# Fitting a minibinder to a FeoA-like domain

A proline stands at the end of a strand in the target, a FeoA-like domain protein from Magnetospirillum, with leucines beside it and charged residues farther across the site. An 88-residue minibinder is modelled against this surface. All structures and outcomes described here are computed predictions, and none has been tested by experiment.

Target sequence: MTSLTPDLIQSRRSNQTVRAMPLAQAKIGNVLRVVALRGGGKEIEELAAAGFTPGRLCVVLSLLPGGATLIGLDERRLAIGSNVAAEIWVRLVAG

Starting binder sequence: DRIVELTEEEFREFQEVQEFFQEIIYEAEFGGERRRRRRMEEFLAFLADNPRALDLMLALFEALVSDEGEEFFREFLDGIRELRRRNQ

Backbone model:
Amino acid sequence: MTSLTPDLIQSRRSNQTVRAMPLAQAKIGNVLRVVALRGGGKEIEELAAAGFTPGRLCVVLSLLPGGATLIGLDERRLAIGSNVAAEIWVRLVAG
Amino acid sequence: DRIVELTEEEFREFQEVQEFFQEIIYEAEFGGERRRRRRMEEFLAFLADNPRALDLMLALFEALVSDEGEEFFREFLDGIRELRRRNQ
């Protein structure tokens, strides 16, 4: 630990926050790659059946009231409620 | 807390109301209760005159607003339901 220097702490925190994040934290216009779908609820299973699986690209089209996120997945448009979006891990696509 | 898939037509309808969503999100984060309520009332007035948008909003809010979510959005859902009931 670096009570040490801010450089080491910042570098470590940056790595943690950049690798993956919940979909619920994404912003309009983010192009994302799905990393993982956590949980085992019926909604997660429905997403997987719809092709929303690790490795897929999606884009955040809008944010919705209640913390929901509207995404584009190919030609499909899926509005995902906040609790489900918090269980989906994505990463920004360098671009 | 749900997942809703929008058809192309529904997405076009959403785009017509998207500005209201952004205003509501802004007021929910930065506004006081009076501003939030005013935005809610303005949106409901718009929906009263736009039945396709009303149907879309009802479907989205029913699916997406959780019982454990923010009370403000739950009040929105109640208002939408009341509008739909009056229009039937």

The proline is target P65, and binder F21, F61 and F73 gather around it. The binder's first strand pairs with the target backbone at R77 and A79, while its first helix lies across target L61, L64 and L70. Each round mutates the incumbent, meaning the best binder so far. Mutations always refer to the binder.

## The paired strand and neighboring helices

Round 1 introduces V4P/F14Y/Q22N. Binder V4 makes a backbone hydrogen bond with target A79, F14 rests on target S62, L64 and L70, and Q22 grazes target I28. Against the incumbent, the variant loses heavily on predicted affinity, and no reliable bound arrangement emerges. Proline lacks the amide hydrogen used in strand pairing, making V4P a plausible but unproven cause.

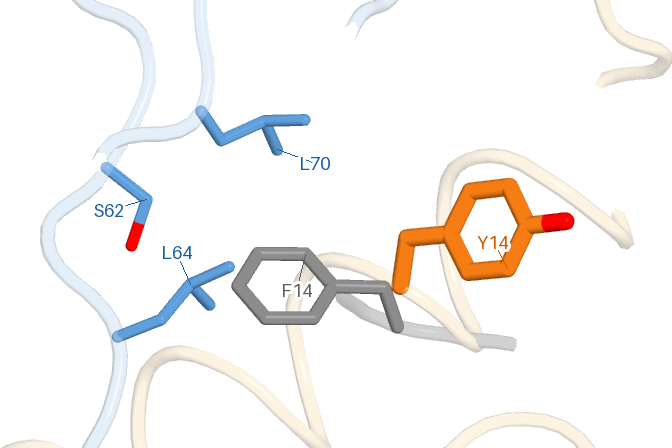
F14Y, laid onto the earlier design's pose, is shown with the old side chain gray, the new one orange and target S62, L64 and L70 blue. Only one of the repeated predictions is pictured each time, with dashes for its possible hydrogen bonds; the description keeps to bonds found in a majority of the models.

Round 2 brings I3V/E5L/Q22L. Besides changing binder Q22, it replaces I3, which lies against target E43 and L47, and E5, which touches target L78 and forms a salt bridge with target R76. These mutations presumably make the binder far inferior to the incumbent. The complex cannot be modelled with confidence. Leucine cannot pair with arginine's charge, so the missing salt bridge may contribute.

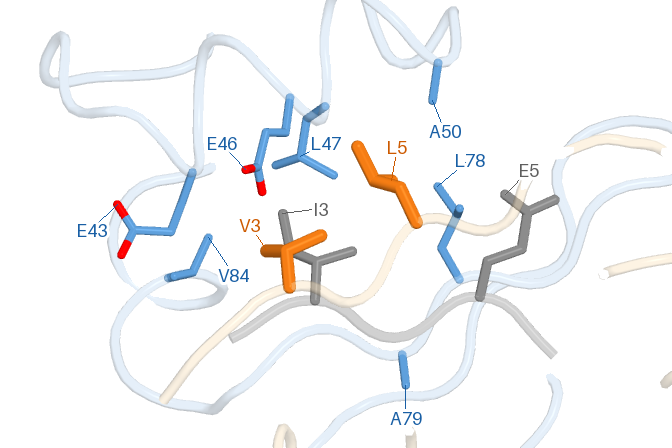
I3V and E5L are shown with target E43, L47, L78 and A79.

Round 3 combines L6I/L64M/F73L. Binder L6 touches target L70 and bonds to the backbone of target R77, binder L64 meets target A68, and F73 leans on target P65. Set against the incumbent, the variant is predicted to bind much more weakly, with no dependable placement. All three replacements remain hydrophobic, which suggests that shape matters as well as chemistry.

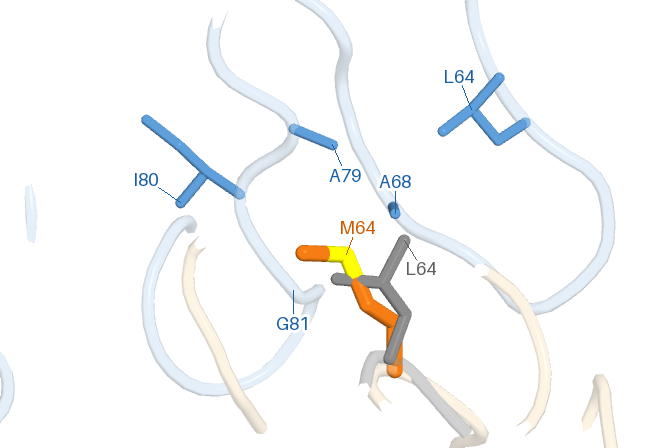
Binder L64M is shown with target L64, A68, A79, I80 and G81.

In round 4 the binder is altered by L6M/S66Y/F73L, revisiting the residues on target L70 and P65 and changing loop residue S66, which has no lasting contact. Its modelled grip is greatly loosened, and its position becomes uncertain. F73L is shared with the previous round, but so is the loss of binder L6, and neither can be singled out.

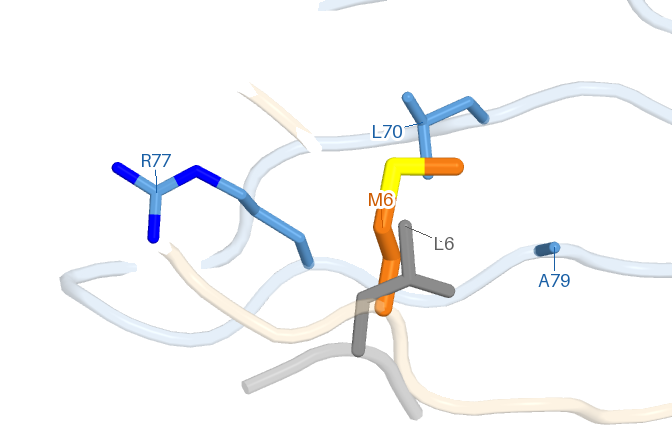
L6M is shown with target L70, R77 and A79.

Round 5 evaluates I3W/E5V/Q22W, at the binder positions facing target L47, R76 and I28 respectively. This binder is expected to bind far more weakly than the incumbent. No convincing complex is obtained. Tryptophan may crowd the strand's site, and valine cannot supply the salt bridge.

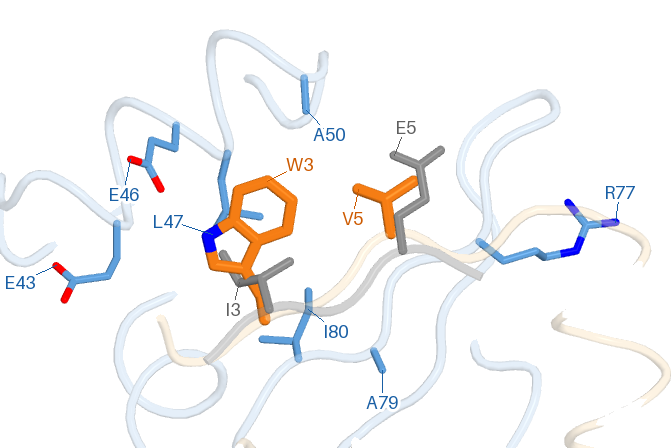
I3W and E5V are shown with target E43, E46, L47, A50 and A79.

## The leucine surface and the proline

Round 6 makes F14W/E19R. Binder F14 covers target S62, L64 and L70, whereas E19 has no consistent partner. The variant loses to the incumbent on predicted affinity. Binder W14 hydrogen-bonds to target S62 and touches target L64 and P65, but leaves target L70; R19 finds no steady partner either. Further contacts appear, including a bond from binder Q18 to target S62, yet they may not repay the lost hydrophobic packing.

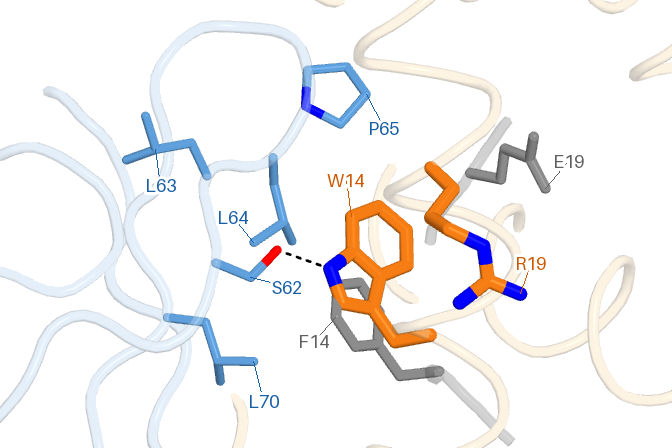
F14W and E19R are shown with target S62, L64, P65 and L70.

Round 7 pairs I3V, at the contact with target E43 and L47, with L64F, at the contact with target A68. The binder is presumably about on par with the incumbent, which stays. Binder V3 keeps both partners, and F64 spreads over target L64, A68, A79 and G81, while binder F73 slips off target P65. Gains and losses may cancel, or each change may matter little. Valine at position 3 is thus unlikely to explain round 2 alone.

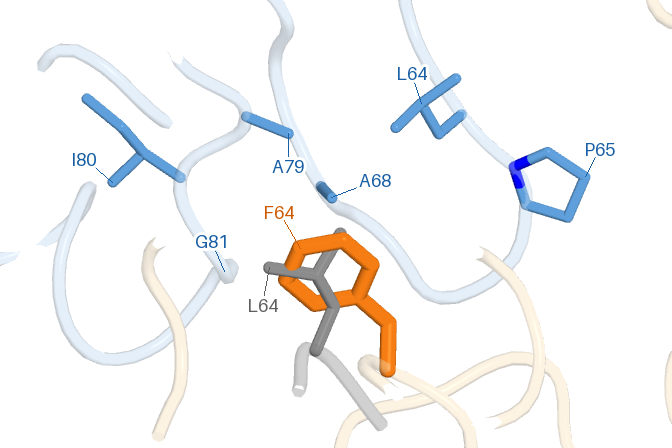
Binder L64F is shown with target L64, P65, A68, A79 and G81.

Round 8 tests V4A/F14W, changing the residue paired with target A79 and the ring over target S62, L64 and L70. Compared with the incumbent, its computed binding is inferior. Binder A4 preserves the backbone bond. W14 again bonds to target S62, as does Q18, and again trades target L70 for P65. The same shift in two different variants suggests that phenylalanine fits here better than tryptophan.

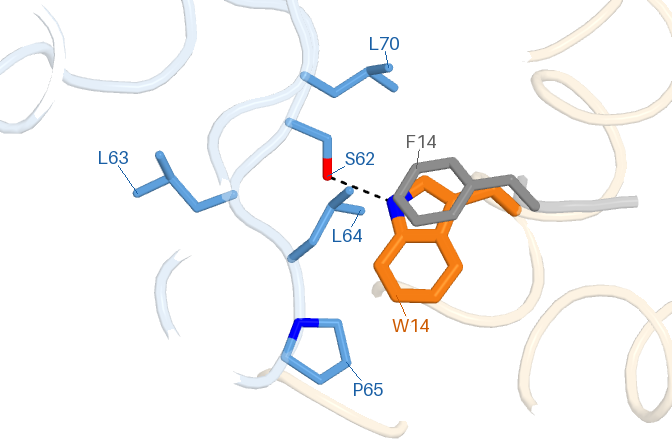
F14W is shown with target S62, L64, P65 and L70.

Round 9 applies Q18N/Q22V/F73I. Binder Q18 brushes target L61 and S62, Q22 brushes target I28, and F73 sits on target P65. The predicted grip is loosened. Binder N18 hydrogen-bonds to target S62, but V22 and I73 have no sustained contact. Binder F72 now meets target P65, and binder S66 bonds to the backbone of target G66. Flat aromatic rings stack well on proline, so losing F73 may hurt, though its effect is not isolated.

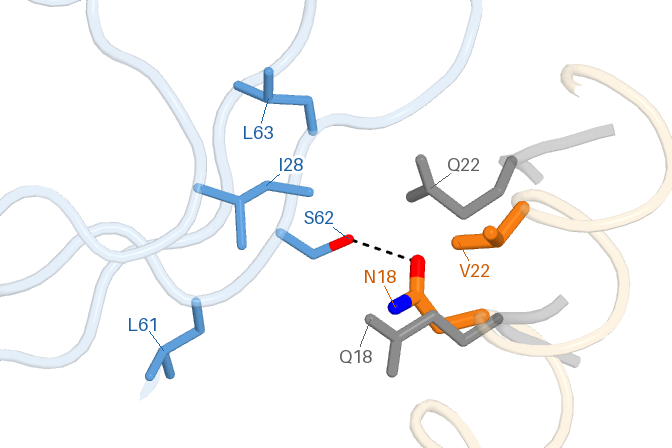
Q18N and Q22V are shown with target I28, L61, S62 and L63.

## The strand and the adjoining A68–G81 patch

Round 10 evaluates I3L/E5L/L6M, replacing the strand side chains that meet target L47, R76 and L70 respectively. The variant is predicted to bind much more weakly than the incumbent and has no trustworthy docked position. As in rounds 2 and 5, the glutamate facing target R76 is gone, although the accompanying mutations could also be responsible.

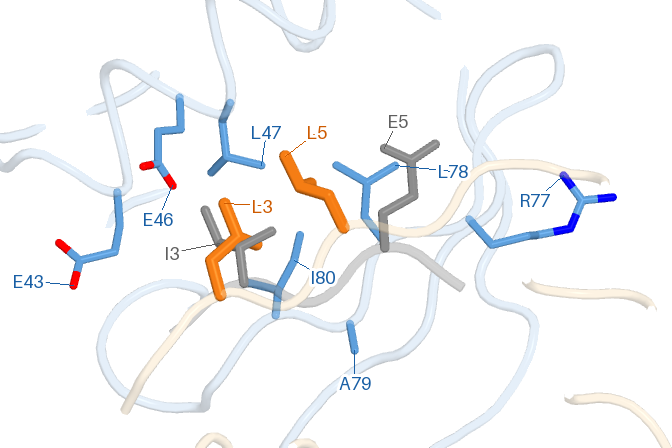
I3L and E5L are shown with target E43, L47, R77, L78 and A79.

Round 11 introduces F11Y/F43A/L64F. Binder F11 lies on target L61, L70 and R77, F43 makes no regular contact, and binder L64 touches target A68. Against the incumbent, the variant wins on predicted affinity, and all three mutations are carried forward. Binder Y11 retains the same partners, A43 remains off the interface, and F64 covers target A68, A79, I80 and G81. A broad ring plausibly suits a patch rich in small residues. However, L64F only tied alongside I3V, so the credit belongs to the combination.

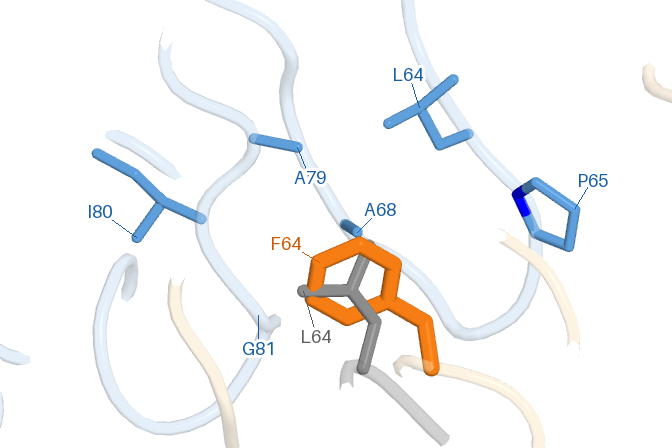
Binder L64F is shown with target A68, A79, I80 and G81.

Round 12 adds D1Q/L6F to this new incumbent. Binder D1 touches target N83, and L6 meets target L70 and the backbone of R77. The result is presumably on par with the incumbent and is not adopted. Binder Q1 loses the contact, while F6 keeps those of leucine and reaches target A79. Binder R2 also settles against target E43 and V84, and Q22 bonds to target S62. Position 6 apparently has room for a ring, but the added contacts bring no clear net benefit.

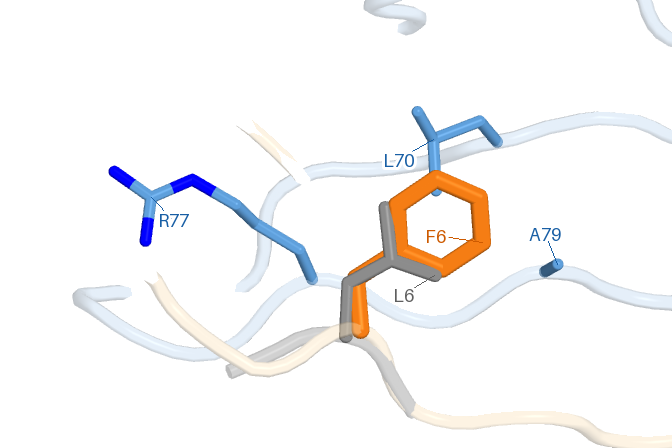
L6F is shown with target L70, R77 and A79.

Round 13 makes R2E/Y11K/F61L. Binder R2 bonds to the backbone of target G81, Y11 covers target L61, L70 and R77, and F61 rests on target P65. Next to the incumbent, the variant's modelled binding is far inferior, and its placement is unresolved. Two aromatic contacts are removed, and charge repulsion is possible both between binder E2 and target E43 and between binder K11 and target R77.

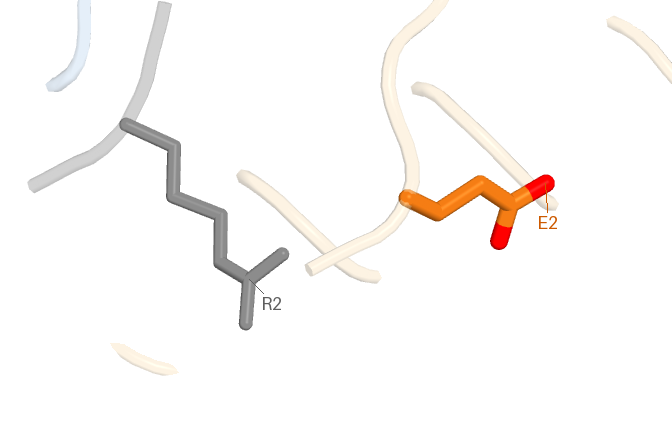
R2E is laid onto the earlier design's pose, with no target residue close enough to be drawn.

## Contacts around target L64, P65 and L47

Round 14 alters the binder by I25M/V65G. Binder I25 lies against target L64, and V65 against target P65. The expected grip is loosened. Binder M25 only skims target L64 and P65, G65 only skims target P65 and G66, and F73 loses its hold on the proline. Exchanging branched side chains for flexible methionine and bare glycine probably weakens the packing across this region.

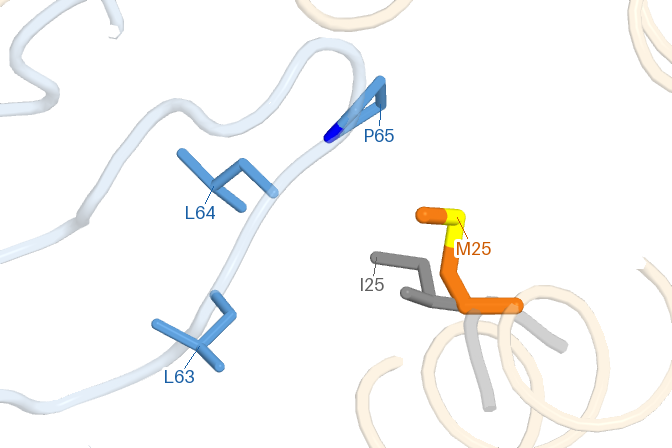
I25M is shown with target L63, L64 and P65.

Round 15 evaluates I3Y/Y11W/Q18N. Binder I3 meets target E43 and L47, Y11 meets target L61, L70 and R77, and Q18 bonds to the backbone of target L61 in the incumbent. This binder is computed to bind far more weakly, with no credible arrangement on the target. Q18N still allowed a complex in round 9, so crowding by the larger side chains at 3 and 11 is a reasonable suspicion.

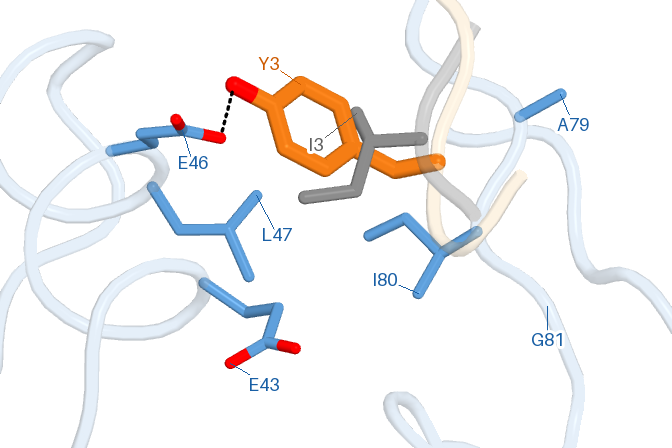
I3Y is shown with target E43, E46, L47 and I80.

Round 16 tests E5M/F64L. Binder E5 touches target L78 and pairs with target R76, while F64 spans target A68, A79, I80 and G81. The variant loses to the incumbent by a wide margin in predicted affinity. Binder M5 lies on target A50 and L78 without the salt bridge, binder L64 no longer reaches target I80, and F73 picks up target G66. The drop fits the other replacements of E5, but the smaller side chain at 64 may share the blame.

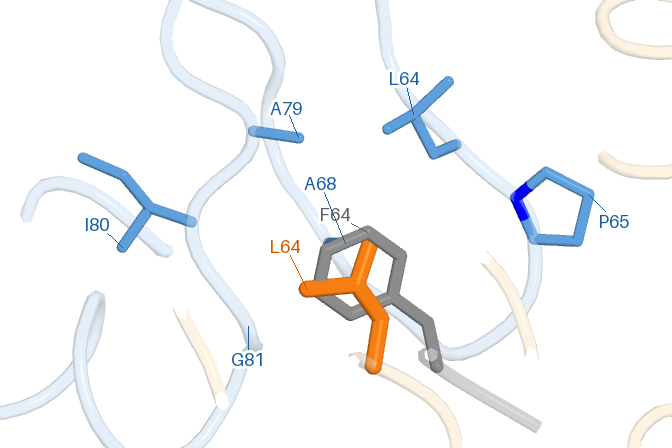
Binder F64L is shown with target A68, A79, I80 and G81.

Round 17 makes Q18R/F21I. Binder Q18 bonds to the backbone of target L61, and F21 rests on target L64 and P65. These mutations presumably make the binder superior to the incumbent, and both are kept. Binder I21 holds the same partners, while R18 gives up the bond and lightly touches target I28, L61 and S62. The contacts do not explain the gain.

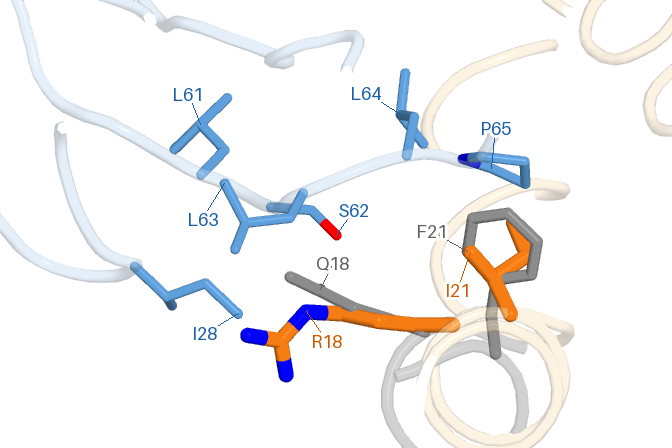
F21I and Q18R are shown with target I28, L61, S62, L64 and P65.

## What the target wants from a binder

The best design is the round 17 variant, which carries F11Y/Q18R/F21I/F43A/L64F. It is predicted to bind far better than the starting binder, with a confidently modelled interface.

Final binder sequence: DRIVELTEEEYREFQEVREFIQEIIYEAEFGGERRRRRRMEEALAFLADNPRALDLMLALFEAFVSDEGEEFFREFLDGIRELRRRNQ

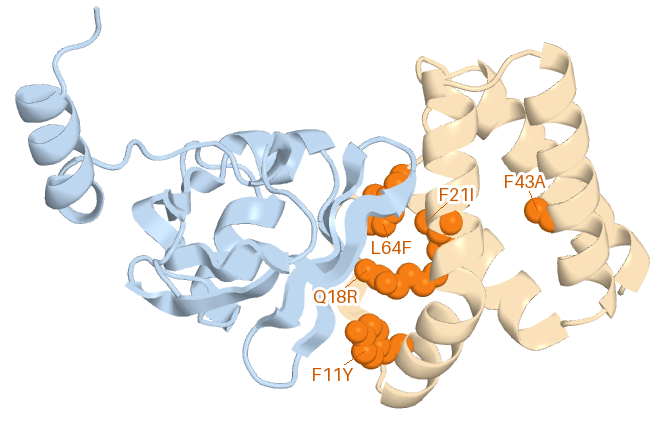
The final complex is shown with the target pale blue, the binder pale orange and the side chains that differ from the start as orange spheres.

The predictions favor a binder strand whose backbone bonds to target G81, A79 and R77 through positions 2, 4 and 6. Along it, they favor isoleucine or perhaps valine at 3 against target L47, glutamate at 5 opposite target R76, and leucine or phenylalanine at 6 on target L70.

On the binder's helices, the preferred side chains are tyrosine or phenylalanine at 11 over target L61, L70 and R77, phenylalanine at 14 reaching target L70, and phenylalanine at 64 over target A68, A79 and G81. Target L64 and P65 are best served by close hydrophobic packing from binder I21, I25, F61, V65 and F73.

The models argue against proline in the paired strand, hydrophobic replacements for binder E5, large rings at 3, tryptophan at 11 or 14, a charge reversal at 2, lysine at 11, and looser packing on target P65. Extra hydrogen bonds to target S62 bring no evident reward. Because every round changes several residues, these preferences remain inferences from combinations.